Mutating a nanobody against a STAS domain protein

The nanobody covered a largely helical surface, edged by loops, on a STAS domain-containing protein from Kitasatospora albolonga. Leucine, alanine and threonine side chains offered nonpolar contact there, alongside acidic and amide groups capable of hydrogen bonding. All structures and effects on binding described here were computed, and none was measured.

Target sequence: MDTPHITPHPDGWIEPVQLKITTYGTADGAVVVHLAGEISLDEGPNLQDTLAQALEPVLRCLIVDMAEVFFCDSAGLNALLNTRTATTTAGVDLVLTGVGERITRLFWATGTAEVFTVIATVQEALDRPGDGSTP

Starting nanobody sequence: QVQLQESGGGLVQAGGSLRLSCAASGTGSNVLFTGWYRQAPGKEREFVATIFRRGGTRYADSVKGRFTISRDNAKNTVYLQMNSLKPEDTAVYYCAVVLWSPTVDVYWGQGTQVTVSS

Residues are numbered sequentially along each chain, not by an antibody scheme. In the starting model, the binder's F33, in CDR1, lay against target A86, T89 and A90. In CDR2, F52 rested on target L55 and E56, while R58 reached target G91 and V92. In CDR3, W100 covered target Q48, D49 and A52, V104 met target N82, T85 and A86, and V98 and V106 touched target T89. From the framework, Y37 hydrogen bonded to the backbone of target T89, and F47 contacted target A90. This design was the first running best.

The first mutant changed F to R at position 52 and R to Y at position 53, and its predicted binding was much weaker. F52 had covered target L55 and E56, whereas R53 had only grazed E56. The mutant could not be placed reliably on the target, so its contacts were unknown. Putting a charge beside the leucine may have been costly, even with a glutamate nearby.

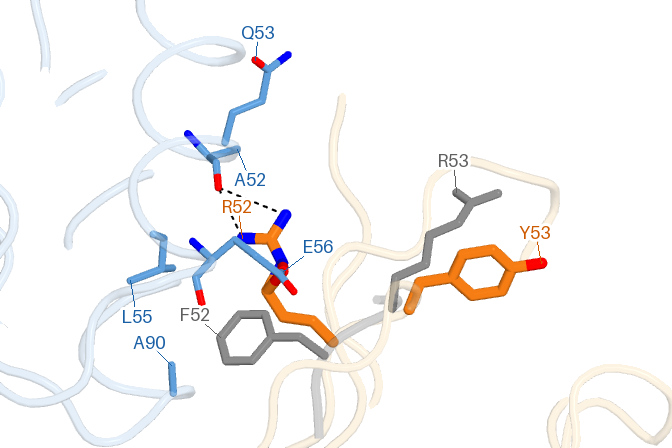
F to R at position 52 and R to Y at position 53, with old side chains in gray, new ones in orange, and target A52, Q53, L55, E56 and A90 in blue. Only one of the repeated predictions is pictured each time, with dashes for its possible hydrogen bonds; the text goes by what most predictions agree on, which may be fewer bonds.

Combining F to W at position 33, G to K at position 55 and W to N at position 100 was predicted to diminish binding greatly. No dependable complex emerged. Tryptophan may have been too large for the space F33 occupied over target A86, T89 and A90, and asparagine could hardly replace the broad ring of W100. G55 had only skimmed target E56, but its replacement could also have contributed.

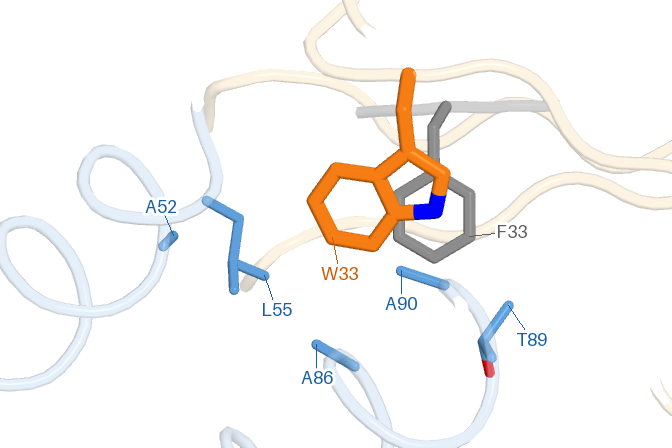
F to W at position 33, beside target L55, A86, T89 and A90.

Mutating G to N at position 56 left predicted binding about the same. The asparagine leaned on target E56, which the glycine had scarcely reached. This added contact brought no evident benefit, and the mutation was not kept.

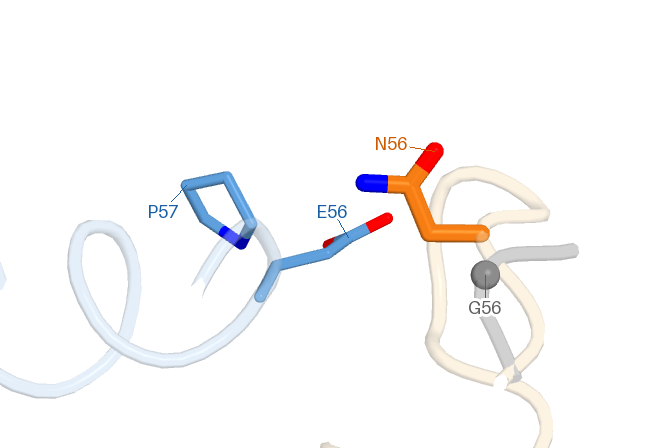
G to N at position 56, with target E56 and P57.

A mutant with G to A at position 56 was also expected to have essentially unchanged affinity. The alanine touched target E56 and formed a backbone hydrogen bond to it. The position thus seemed to tolerate a small side chain without needing one, and the starting design remained the running best.

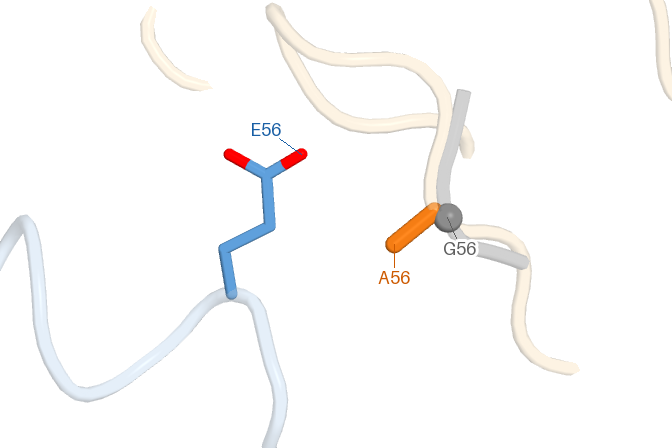
G to A at position 56, next to target E56.

Changing F to V at position 33, V to I at position 98 and S to I at position 101 gave a far poorer predicted binder, with no trustworthy binding geometry. F33 and V98 had both pressed against target T89, while S101 had brushed target Q48. All the replacements were hydrophobic, but valine probably could not span the surface that the phenylalanine ring had covered.

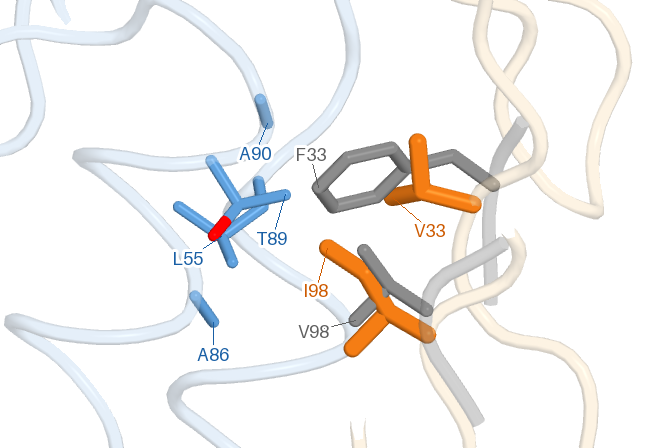
F to V at position 33 and V to I at position 98, with target L55, A86, T89 and A90.

The mutation of P to N at position 102 was predicted to boost binding. The proline's backbone had hydrogen bonded to target Q48, whereas the asparagine made only glancing contact with target Q48 and N82. The larger change was at the binder's W100, which stopped packing against target D49 and settled against L51, N82 and T83. Releasing the proline's backbone constraint may have let CDR3 seat this ring in a less charged environment. The mutant became the running best.

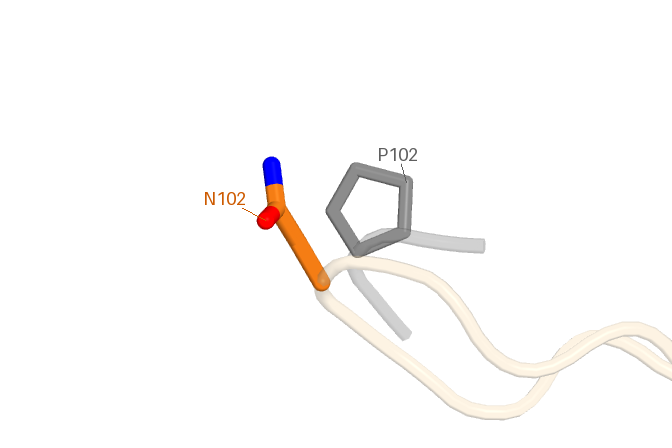
P to N at position 102, with no target residue near enough to be drawn.

On this background, F to M at position 52 with R to G at position 53 was expected to reduce affinity. Methionine still contacted target L55 and E56, and G53 gained a backbone hydrogen bond to E56, so the contacts did not explain the decline. A flexible chain may have substituted poorly for a flat ring, or glycine may have loosened CDR2.

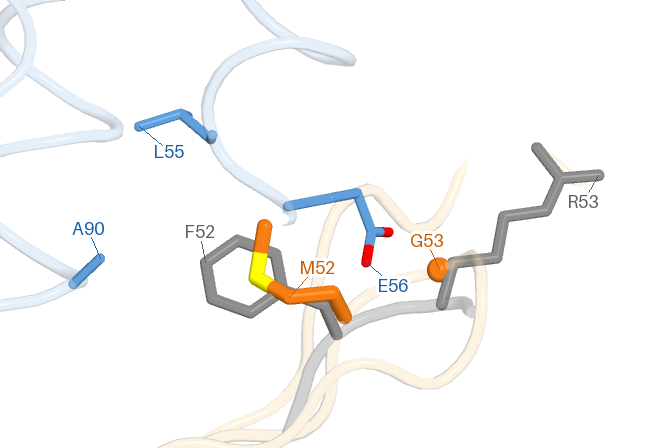
F to M at position 52 and R to G at position 53, near target L55, E56 and A90.

With F to Q at position 52 and R to S at position 54, predicted binding was much weaker. Glutamine kept contact with target E56 but lost L55. Serine hydrogen bonded to E56 without lying against it as R54 had. Gains elsewhere, between binder R58 and target L59 and between binder N102 and target N82, did not compensate, which suggested that the lost packing mattered more.

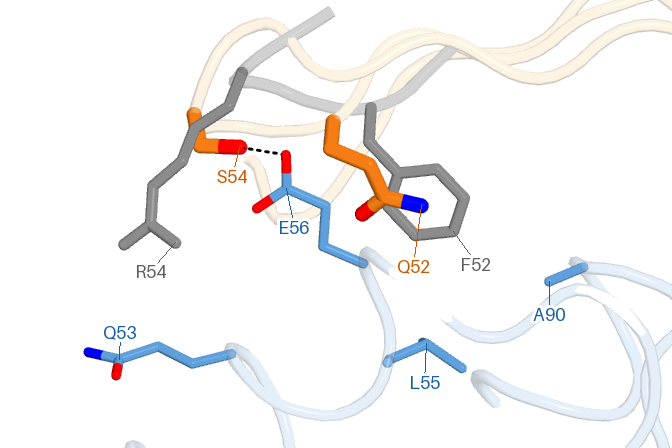
F to Q at position 52 and R to S at position 54, with target Q53, L55, E56 and A90.

The next mutant carried F to Y at position 52, G to N at position 56 and L to E at position 99, and it was a better predicted binder. Tyrosine preserved the ring over target L55 and E56. N56 lost the backbone hydrogen bond to E56 that glycine made in the running best, and position 99 had no lasting target contact before or after. Elsewhere, binder F33 reached target L55, and binder N102 formed a backbone hydrogen bond to target N82. Binder R58 exchanged a hydrogen bond to the backbone of target L59 for packing against that residue. No single mutation could be credited, and all three passed into the new running best.

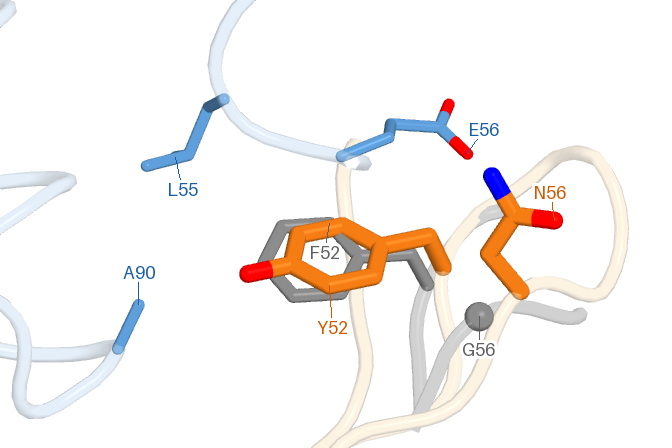
F to Y at position 52 and G to N at position 56, beside target L55, E56 and A90.

Pairing T to F at position 50 with V to S at position 104 was expected to reduce affinity sharply. The mutant's placement was uncertain. V104 had fitted against target N82, T85 and A86, with a backbone hydrogen bond to N82, and serine offered less nonpolar surface for that site. T50 had made no consistent target contact, but a bulky ring there might have crowded neighboring binder residues.

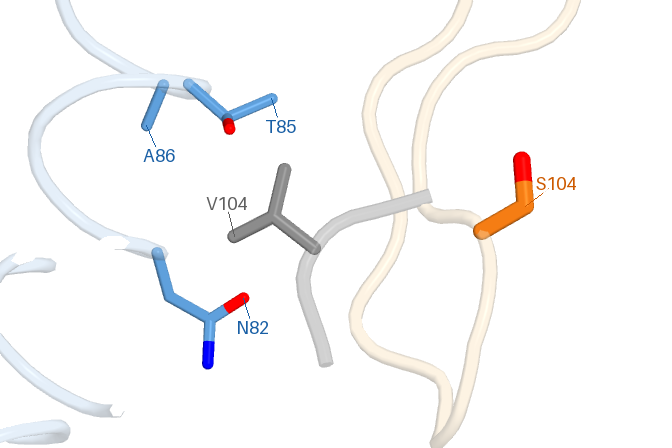
V to S at position 104, with the mutant overlaid on the earlier design's pose beside target N82, T85 and A86.

Mutating F to L at position 33 and N to D at position 56 made predicted binding much weaker, and no well-defined complex was obtained. F33 had covered target L55, T89 and A90, which leucine may have done less completely. Aspartate also put a negative charge where N56 had lightly touched target E56, so repulsion was another possible cause.

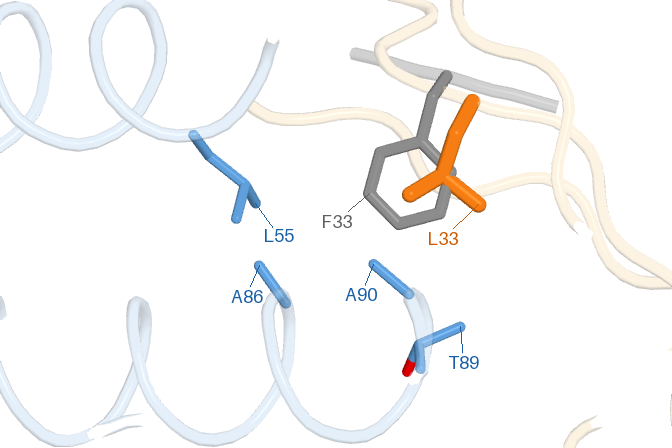
F to L at position 33, with target L55, A86, T89 and A90.

On its own, R to G at position 58 was predicted to diminish binding. The arginine had stretched along target L59 and V92 and hydrogen bonded to the backbone of A90. Glycine kept none of this, and a new hydrogen bond from binder N56 to the backbone of target E56 did not make up the difference. Arginine apparently suited this site by combining a long nonpolar stem with a hydrogen-donating tip, and it was retained.

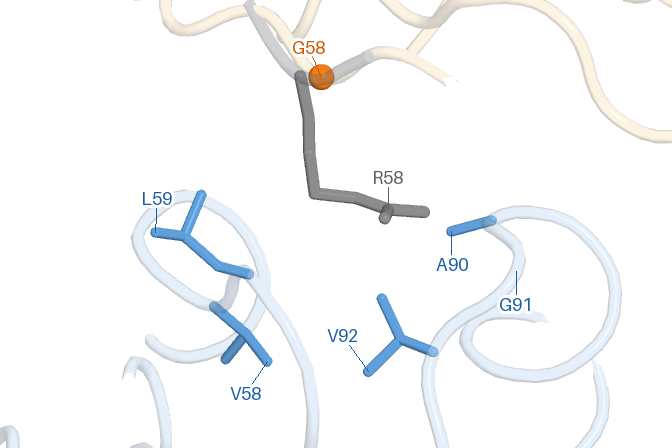
R to G at position 58, among target V58, L59, A90, G91 and V92.

Together, S to V at position 101 and V to F at position 106 produced a much poorer predicted binder, whose orientation on the target was unresolved. S101 had made a backbone hydrogen bond to target Q48, and V106 had sat against target T89. A branched residue at 101 may have distorted CDR3, or phenylalanine may have overfilled the space beside T89.

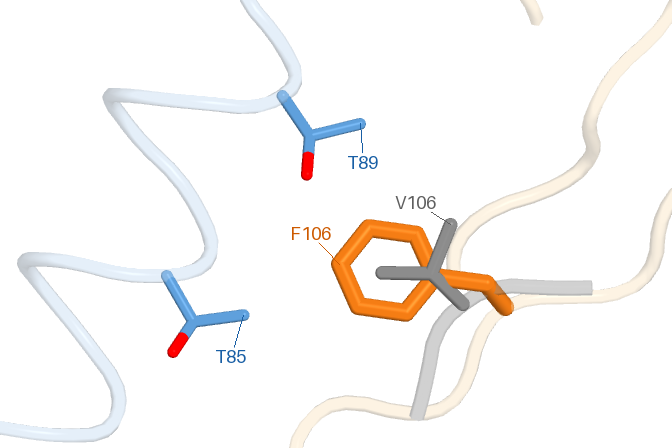
V to F at position 106, near target T85 and T89.

After a change of Y to L at position 52, predicted binding was weaker. Leucine touched target L55 and E56 just as tyrosine had, so the contact partners alone gave no explanation. Because the mutation was isolated, it was the clearest sign that an aromatic ring suited this position, consistent with the earlier arginine, methionine and glutamine mutants. Y52 stayed.

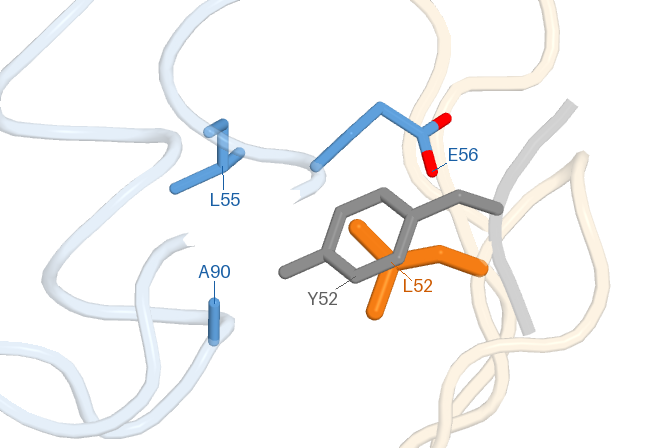
Y to L at position 52, with target L55, E56 and A90.

Introducing N to H at position 102 and V to I at position 104 was predicted to diminish binding severely. Both positions lost their backbone hydrogen bonds to target N82, with H102 bonding to target Q48 instead. Isoleucine still covered target N82, T85 and A86, but binder F33 lost target L55 and binder V106 lost target T89. One or both larger side chains may have shifted the nanobody on the helices.

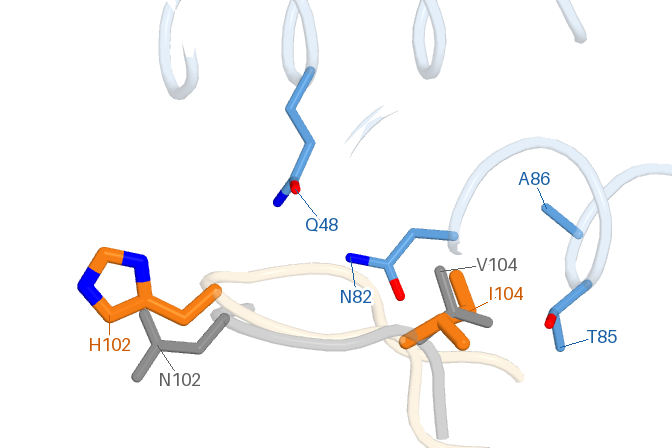
N to H at position 102 and V to I at position 104, with target Q48, N82, T85 and A86.

The combination of L to R at position 32 and N to P at position 56 was expected to enhance affinity. Arginine kept the leucine's contact with target A52 and added a salt bridge to target D49, while proline rested more fully on target E56. Binder W100 gained packing on target A86 and lost it on Q48, and the backbone hydrogen bonds from binder S101 to target Q48 and binder V104 to target N82 disappeared. The charge pair was a plausible source of the gain, although proline may also have steadied CDR2. Both mutations were kept.

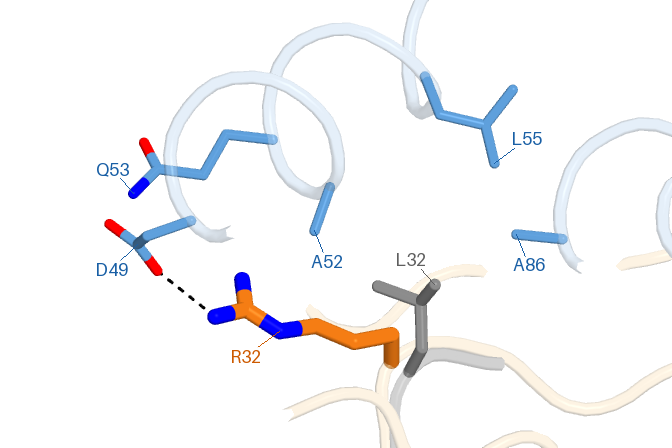
L to R at position 32, with target D49, A52, Q53, L55 and A86.

This mutant was the best design overall, with a confidently modelled interface and much stronger predicted binding than the start. It differed from the start by L to R at position 32, F to Y at 52, G to P at 56, L to E at 99 and P to N at 102.

Final nanobody sequence: QVQLQESGGGLVQAGGSLRLSCAASGTGSNVRFTGWYRQAPGKEREFVATIYRRGPTRYADSVKGRFTISRDNAKNTVYLQMNSLKPEDTAVYYCAVVEWSNTVDVYWGQGTQVTVSS

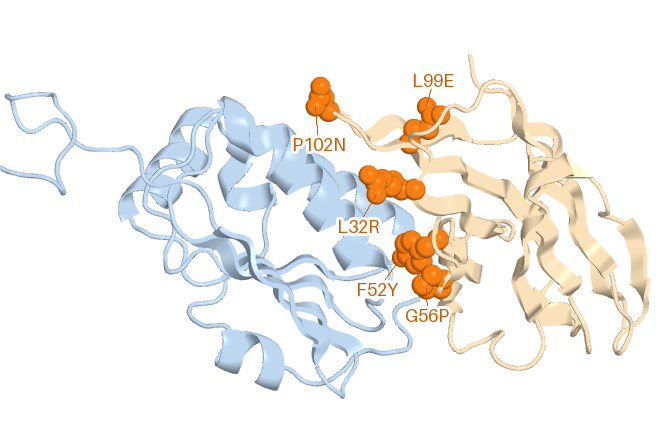
The whole final complex, with the target in pale blue, the binder in pale orange and side chains that differ from the start as orange spheres.

The predictions favored a binder that laid aromatic rings across the target's helices: F33 on target A86, T89 and A90, tyrosine or phenylalanine at 52 on target L55 and E56, and W100 on target L51, A52, N82, T83 and A86. Asparagine was preferred to proline at 102, apparently because it helped seat W100. Around these rings, the favored design used R58 to grip the target from L59 to the backbone of A90 and G91, R32 to pair with target D49, and R54 to engage target Q53 and E56. Compact valines at 98, 104 and 106, together with Y37, fitted the helix bearing target N82 and T89, while binder position 56 accepted several small, uncharged residues.

The predictions most directly disfavored losing the ring at binder position 52 or the arginine side chain at 58. They also argued against resizing F33, replacing W100 or V104 with a small polar residue, and enlarging the CDR3 valines, although those changes were tested only alongside other mutations.